# A minibinder against a Parcubacteria four helix bundle protein

The starting design is a 77-residue minibinder with two helices, and it settles into no reliable position on its target, a four helix bundle protein from the Parcubacteria group. The structures and binding effects described here may be plausible, but all are computed and none is measured.

Target sequence: MEKIEKIEDLRVWQKAHELAILTYKITANFPDNEKYGLVSQMRRCCVSVPSNIAEAFRRRGKDKFVFYSYADASLEELRYQFLLSHELKYLNNEDYNTAKRLASETGGMLNRWVKSLKK

Starting design: DDLERIIRYAILSFSRSVPYAALAIAVAIAAANDDDDDDDDENEMKFLKYHAYSVMFLNGSRDLLRAARRILREENQ

Predicted starting complex, target first:
Amino acid sequence: MEKIEKIEDLRVWQKAHELAILTYKITANFPDNEKYGLVSQMRRCCVSVPSNIAEAFRRRGKDKFVFYSYADASLEELRYQFLLSHELKYLNNEDYNTAKRLASETGGMLNRWVKSLKK
Amino acid sequence: DDLERIIRYAILSFSRSVPYAALAIAVAIAAANDDDDDDDDENEMKFLKYHAYSVMFLNGSRDLLRAARRILREENQ
């Protein structure tokens, strides 16, 4: 079993960080009237994913699974927000497909990581 | 306008929190009524999942309502 000492070496965190950067990039082109709506909400959610992974990583015992659950929940909220943004025509097909793929990869990696901790 | 749209997003986020809260409660009730503890870990993880989803959508609604209140205060000055 590999020992991971730094959060930056954890692959699921790296993927979540990449997703956060993508979300900031794509929301920069959203209409100004979404500044306090979807832009604000999506940027909060995308930062919450790697933040909760990092918090869980530092925790011991059962508390870490609470924070991994919050990371998963933030990701689920963000996935919905990508879908809504696409249906509102704020995201073209290329950006939506990229965001959807990255969110799905992050979610899959998170689930595998959490399952490995229970064994 | 911006205020009406922000309120609509707050309502939408709240609405998404409700079914997850109901699922979390249903899991808790089922676990409390079941004398067989073989599924305790699975039920705990289901509860944590649904509770976390509910909390995150509710927090999103709360944040949007705070933004709406800020706009109202600025308009009243």
């Amino acid at each position: 079993m590999e020992k991971i000492e730094k959060i930056e070496d954890l692959r699921v965190w790296q993927k979540a960080h990449e997703l956060a950067i993508l979300t900031y990039k794509i929301t920069a082109n959203f209409p100004d009237n979404e500044k306090y709506g979807l832009v604000s909400q999506m940027r909060r959610c995308c930062v919450s994913v790697p933040s909760n992974i990092a918090e869980a990583f530092r925790r011991r015992g059962k508390d870490k699974f609470v924070f991994y659950s919050y990371a998963d929940a933030s990701l689920e909220e963000l996935r919905y927000q990508f879908l809504l943004s696409h249906e509102l025509k704020y995201l073209n097909n290329e950006d939506y497909n990229t965001a959807k793929r990255l969110a799905s990869e992050t979610g899959g990696m998170l689930n595998r990581w959490v399952k490995s901790l229970k064994k | 306008d911006d205020l009406e749209r922000i309120i609509r997003y707050a309502i939408l986020s709240f609405s998404r929190s409700v079914p997850y809260a109901a699922l979390a409660i249903a899991v808790a009730i089922a676990a409390a009524n079941d004398d067989d503890d073989d599924d305790d870990d699975e039920n705990e993880m289901k509860f944590l999942k649904y509770h976390a989803y509910s909390v995150m959508f509710l927090n999103g609604s709360r944040d949007l309502l705070r933004a709406a209140r800020r706009i109202l205060r600025e308009e009243n000055q």

Each step applies substitutions to the working design, meaning the best binder so far.

## Helix 2 and the target's acidic patch

Step 1 makes Y53R, which is predicted to boost binding greatly. With tyrosine at this helix 2 position, the binder has no dependable placement. With arginine it docks, and R53 forms salt bridges with target D72 and E76 while resting against target A73 and E76. Acids four residues apart share a helix face, so a long, positive side chain can reach both, which probably fixes the binder's register. Y53R enters the working design.

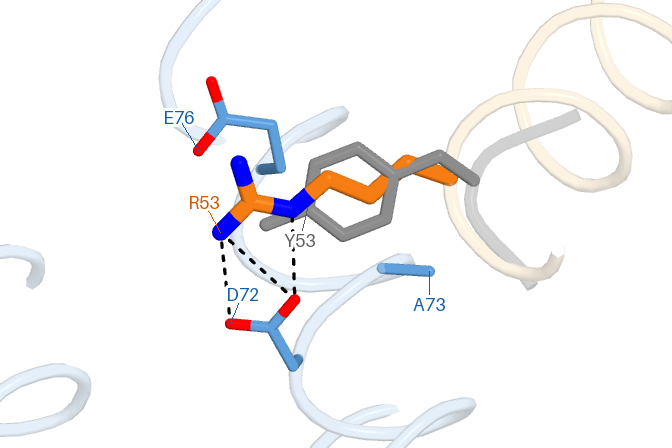
Y53R, with the old side chain in gray, the new one in orange and target D72, A73 and E76 in blue. Each close-up shows one of several predicted models, with close polar atoms joined by dashes; a bond that most other predictions lack is treated as absent in the text.

In step 2, R53F is predicted to weaken binding severely. Phenylalanine cannot keep the salt bridges to target D72 and E76, and the binder again lacks a defined position. Both aromatic residues fare poorly here, suggesting that the patch calls for positive charge and that bulk is no substitute.

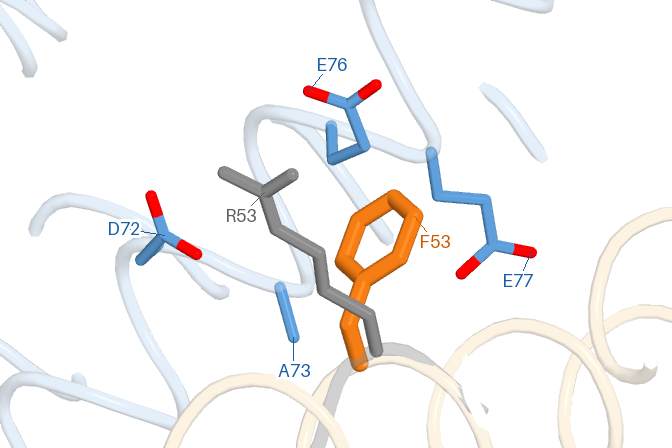
R53F overlaid on the earlier design's pose, with target D72, A73, E76 and E77.

## Along both binder helices

Step 3 combines D2Y, F57Y and R70K, and the set is predicted to be strongly deleterious. In the working design, binder F57 lies against target E76, E77 and Y80, whereas binder D2 and R70 only graze target N33 and Y36, respectively. The variant cannot be placed reliably. An added hydroxyl may fit poorly where the F57 ring sits, though the other substitutions could contribute.

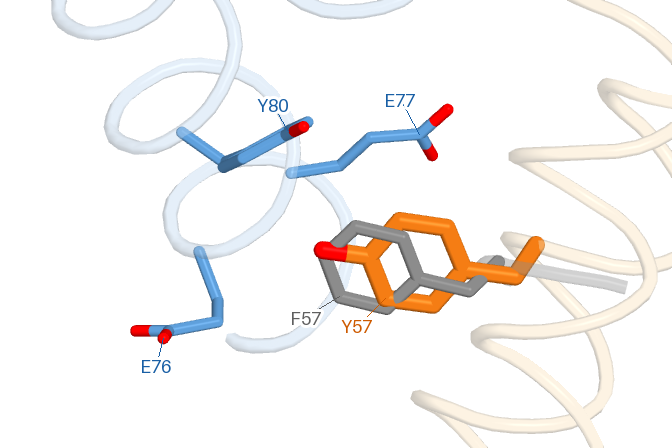
F57Y beside target E76, E77 and Y80.

R5I, A52N and M56P, made together in step 4, are predicted to diminish binding sharply. Beforehand, binder R5 hydrogen bonds to the backbone of target N33 and forms a salt bridge with target E34. Binder A52 meets target S69, and binder M56 covers target A73 and E77. Afterward, no convincing complex emerges. Isoleucine cannot make the polar contacts of arginine, asparagine needs more room than alanine, and proline disrupts helices, so any of them could be responsible.

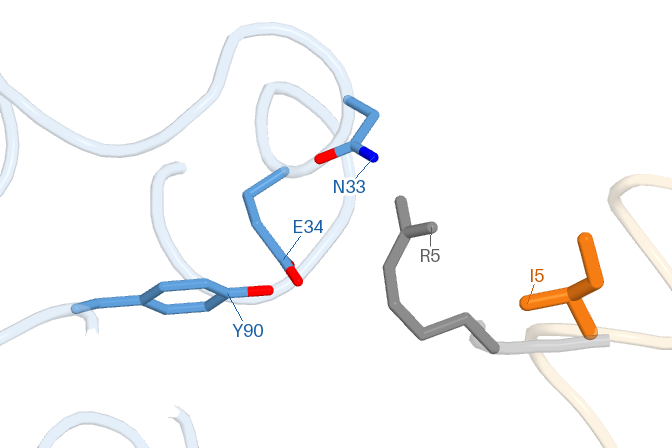
R5I superimposed on the earlier design's pose, near target N33, E34 and Y90.

Step 5 introduces M45Q, K49R and D63F, which are predicted to weaken binding greatly. In the working design, binder M45 nestles against target F65 and K118, binder K49 lies along target D72, and binder D63 forms a salt bridge with target R44. The variant's placement is uncertain. Losing that charge pair and putting a polar amide beside target F65 are both reasonable explanations, but this step does not separate them.

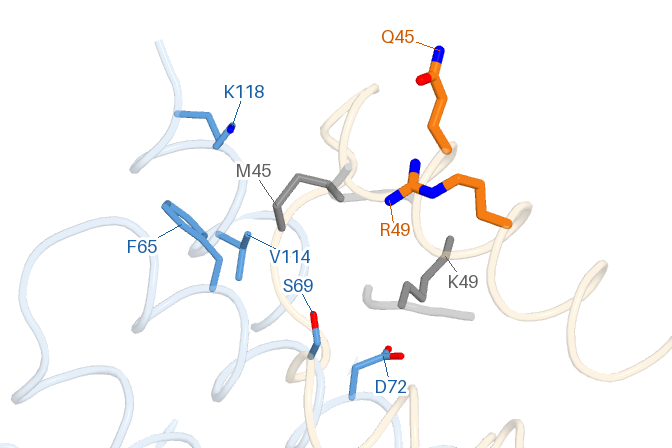
M45Q and K49R overlaid on the earlier design's pose, with target F65, S69, D72, V114 and K118.

N59S, in step 6, is predicted to be neutral. Neither asparagine nor serine keeps a persistent contact with the target, which probably explains why the exchange matters so little. Binder M56 loses its contact with target E77 at no evident cost. The working design keeps N59.

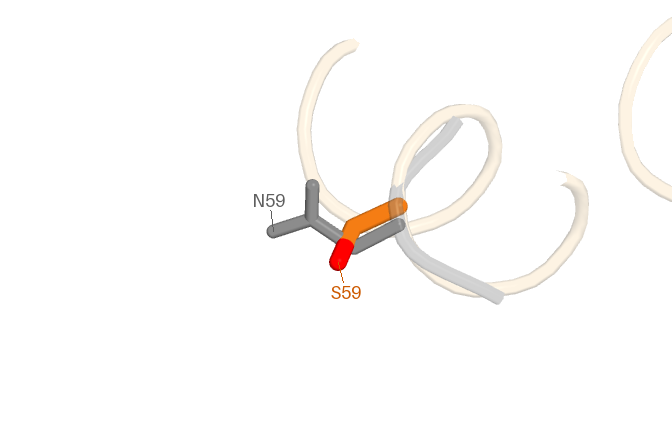
N59S, with no target residue near enough to be drawn.

## Helix 1 and the target's leucine patch

Step 7 brings in Y9H, R16W and A52H, a combination predicted to be highly deleterious. Binder Y9 ordinarily hydrogen bonds to target E34 and sets its ring against that residue and target L38, L84 and L88. Binder R16 leans on target Y80, and binder A52 on target S69. The variant finds no settled arrangement. Histidine is smaller and more polar than tyrosine and may cover the leucines poorly, while the larger residues at binder positions 16 and 52 may crowd the interface.

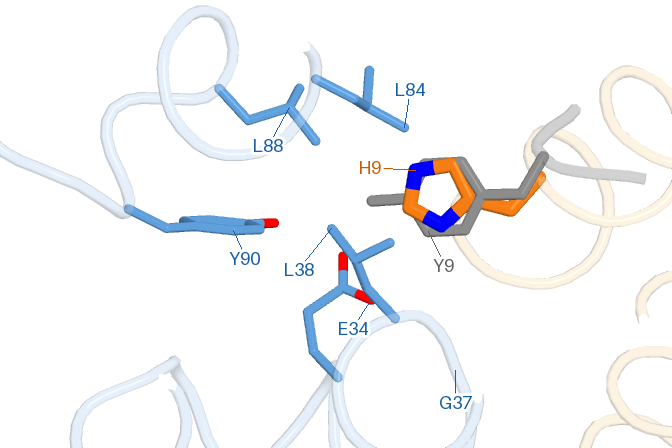
Y9H among target E34, G37, L38, L84, L88 and Y90.

In step 8, Y9V, S13Y and L64A are predicted to diminish binding greatly. The substitutions remove the binder's ring from the leucine patch, shorten the side chain that meets target Q41, and add bulk at binder position 13, where serine has no lasting contact. No trustworthy docking remains. Lost packing is a plausible cause, although crowding by the new tyrosine cannot be excluded.

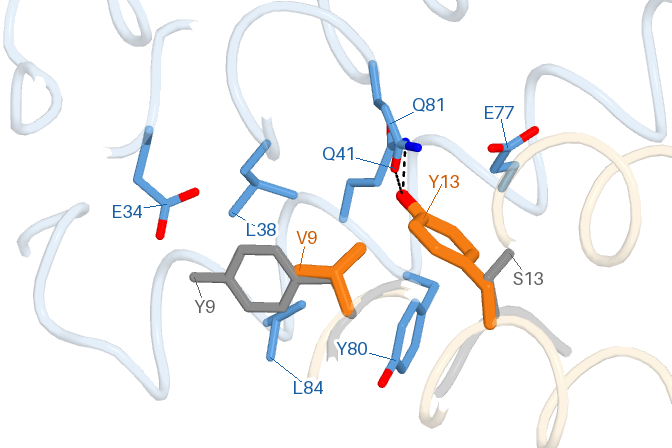
Y9V and S13Y with target E34, L38, Q41, E77, Y80, Q81 and L84.

## Around target E77 and Y80

Step 9 makes R16I, M45Y and M56K, which together are predicted to leave binding about unchanged. Binder I16 rests on target Y80 as the arginine does. Binder Y45 keeps the methionine's contacts with target F65 and K118 and extends to target Y68, S69 and V114. Binder K56 still lies against target A73 and E77, adds target S74 and forms a salt bridge with E77, but it also brings its positive charge close to target R44.

Elsewhere, binder D41 gains a backbone hydrogen bond to target K118 and binder L48 reaches target F65, while binder Y9 loses touch with target L38. Repulsion and lost packing may offset the gains, so a richer set of contacts need not mean stronger predicted binding. These substitutions are not carried forward.

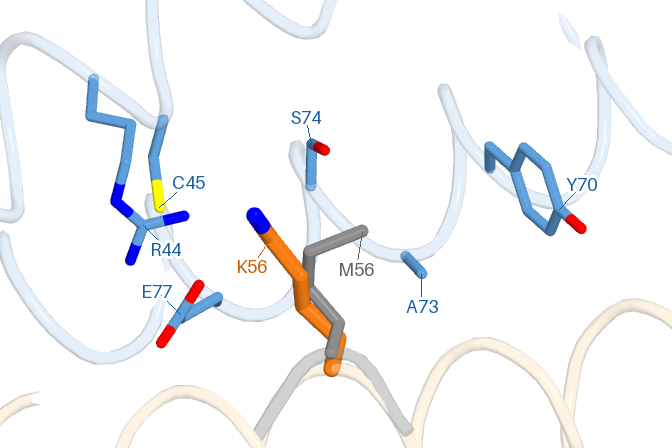
M56K surrounded by target R44, C45, Y70, A73, S74 and E77.

S13H, I71V and E75R, in step 10, are predicted to strengthen binding. Where serine makes no sustained contact, binder H13 fits against target E77 and Y80 and hydrogen bonds to target Q81. Binder positions 71 and 75 have no steady partner before or after, and binder M56 gives up its contact with target E77. Histidine, whose compact ring can both pack and hydrogen bond, is the likeliest contributor, but it is not tested alone. All three substitutions join Y53R in the working design.

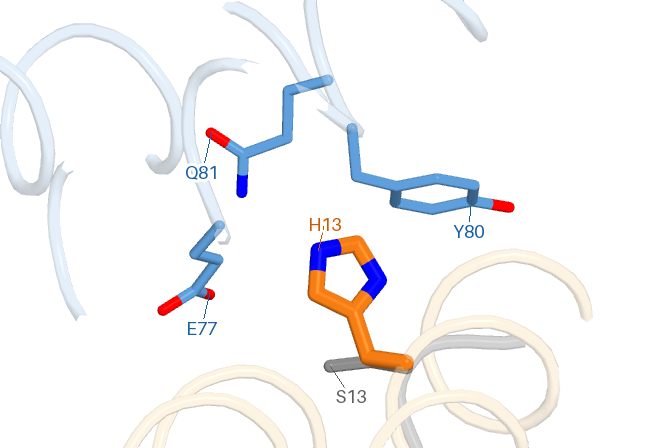
S13H next to target E77, Y80 and Q81.

## The surface around target E34

Step 11 tries Y9S, G60V and R70K, and is predicted to weaken binding by a wide margin. Binder S9 only brushes target L38 and L84, without the tyrosine's hydrogen bond to target E34 or its broad cover of the leucines. Binder V60 presses against target Q41 and E77, which glycine scarcely reaches, and binder K70 loses the arginine's faint contact with target Y36.

In addition, binder R5 trades its hydrogen bond to the target N33 backbone for one to target Y90, and binder H13 parts from target E77. Uncovering the leucines seems the most likely cause and agrees with steps 7 and 8, although valine might also wedge the helices apart.

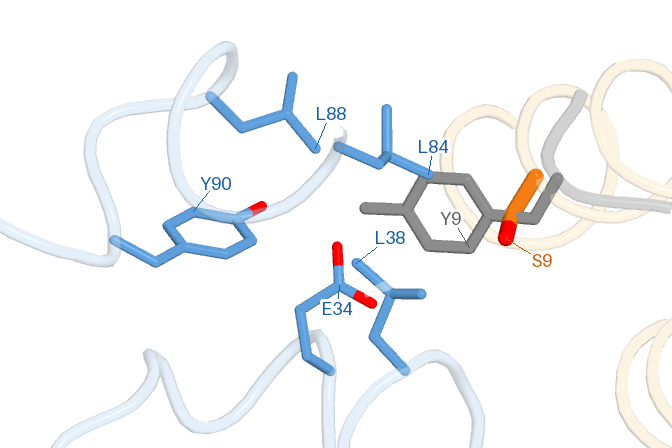
Y9S with target E34, L38, L84, L88 and Y90.

In step 12, R5I alone is predicted to be strongly deleterious. Arginine lies along target N33 and E34, hydrogen bonding to the backbone of the former and pairing with the charge of the latter. Isoleucine just skims them. This isolates a substitution from step 4 and suggests that the site needs the reach, charge and hydrogen bond donors that a short hydrophobic side chain lacks.

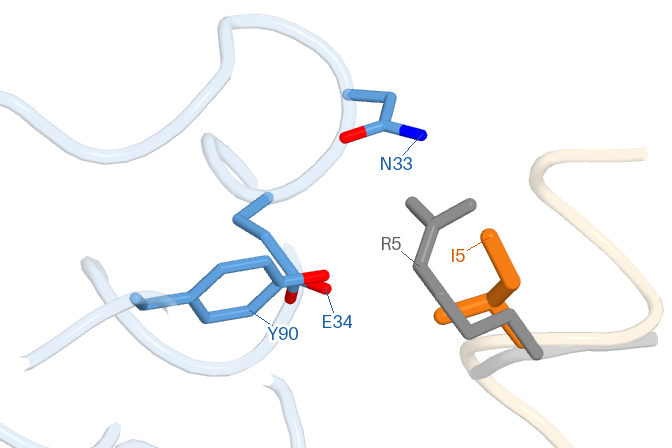
R5I facing target N33, E34 and Y90.

## The center and flanks of the interface

D41P, F57W and L64P make up step 13 and are predicted to diminish binding drastically. In the working design, binder D41 touches target K118, binder F57 sits among target E76, E77 and Y80, and binder L64 lies over target G37 and Q41. The variant has no clear binding mode. Prolines may distort helix 2, and tryptophan may be too large for the phenylalanine's site.

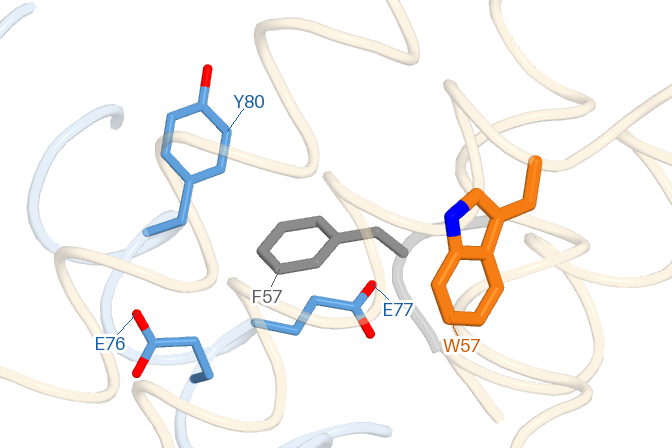
F57W placed onto the earlier design's pose, with target E76, E77 and Y80.

Step 14, with R5H, M45V and R53L, is predicted to weaken binding severely. Binder R5 and R53 supply the salt bridges to target E34, D72 and E76, and binder M45 reaches target F65 and K118. With all three replaced, the binder's position becomes unreliable. The outcome fits steps 2 and 12, where replacing either arginine alone is very costly, so it says little about the valine.

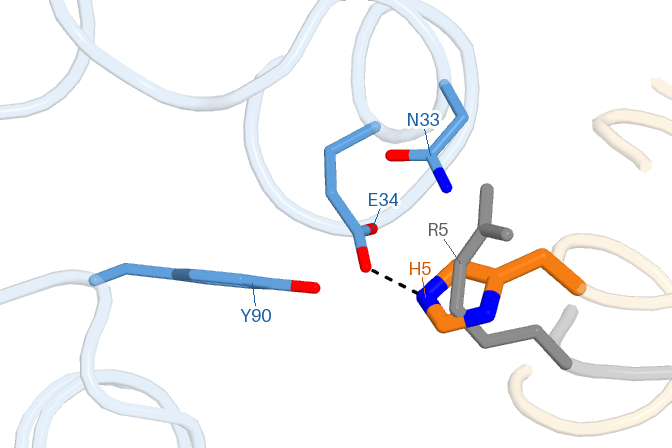
R5H near target N33, E34 and Y90.

In step 15, L23K is predicted to have essentially no effect on binding. This helix 1 position does not engage the target consistently as either leucine or lysine, which is probably why it tolerates a new charge. The working design retains L23.

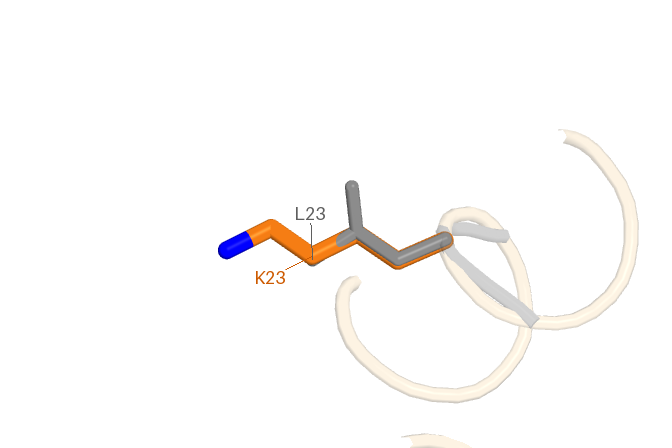
L23K, with no target residue within drawing distance.

Step 16 combines R5Y, K49H and L64Y, which are predicted to be very deleterious. Rings replace the binder's flexible side chains at position 5 (against target N33 and E34), position 49 (against target D72) and position 64 (against target G37 and Q41). No dependable complex results. Reduced positive charge near the target's acids may be to blame, as may the bulk of tyrosine over target G37.

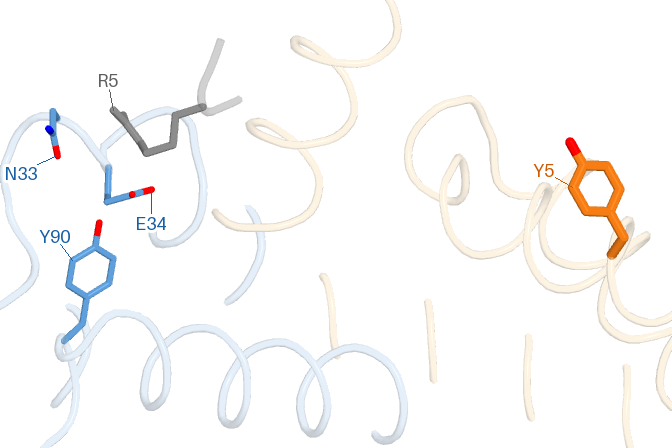
R5Y overlaid on the earlier design's pose, beside target N33, E34 and Y90.

F57V, made alone in step 17, is predicted to diminish binding greatly. Phenylalanine spans target E76, E77 and Y80, whereas the valine variant cannot be positioned with confidence. Valine is probably too short to fill this space, and it is also less suited to a helix. Tyrosine and tryptophan appear here only in unfavorable combinations, which is consistent with a close fit for phenylalanine but does not prove it.

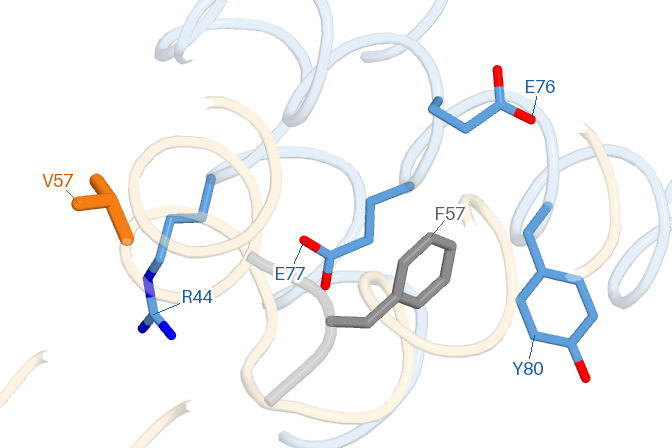
F57V superimposed on the earlier design's pose, with target R44, E76, E77 and Y80.

## The whole interface

The best design overall comes from step 10 and carries S13H, Y53R, I71V and E75R. It is predicted to bind far more strongly than the starting design, and its interface is modelled with confidence.

Final design: DDLERIIRYAILHFSRSVPYAALAIAVAIAAANDDDDDDDDENEMKFLKYHARSVMFLNGSRDLLRAARRVLRERNQ

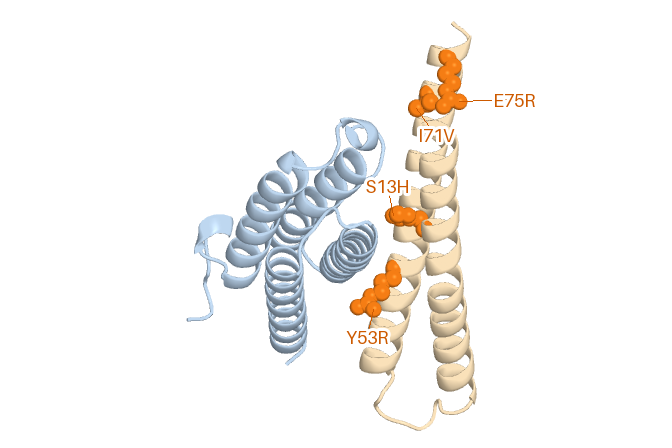
The final complex, with the target in pale blue, the binder in pale orange and side chains that differ from the start as orange spheres.

The predictions favor a binder that meets this target's acidic patches with long, positive side chains and covers the surfaces between them with aromatic rings. Single substitutions give the clearest support to binder R53 against target D72 and E76, binder R5 against target N33 and E34, and binder F57 against target E76, E77 and Y80. Combined substitutions also point to tyrosine at binder position 9, covering the leucine patch while bonding to target E34, and histidine at position 13, reaching target Q81.

Other contacts in the model are untested individually. On helix 1, binder L12 and R16 rest on target Y80, and binder Y20 hydrogen bonds to target E76. On helix 2, binder D41, M45, K49, A52, M56 and L64 extend the packing, and binder D63 offers a negative charge to target R44.

The predictions disfavor replacing binder R5 or R53 with uncharged residues and shrinking F57. On less direct evidence, they also disfavor shrinking binder Y9, putting proline in helix 2 and adding bulk at closely packed sites, and a positive charge near target R44 may cancel gains made elsewhere. Binder positions 23 and 59, which have no regular contact with the target, tolerate the substitutions tried but offer no predicted benefit.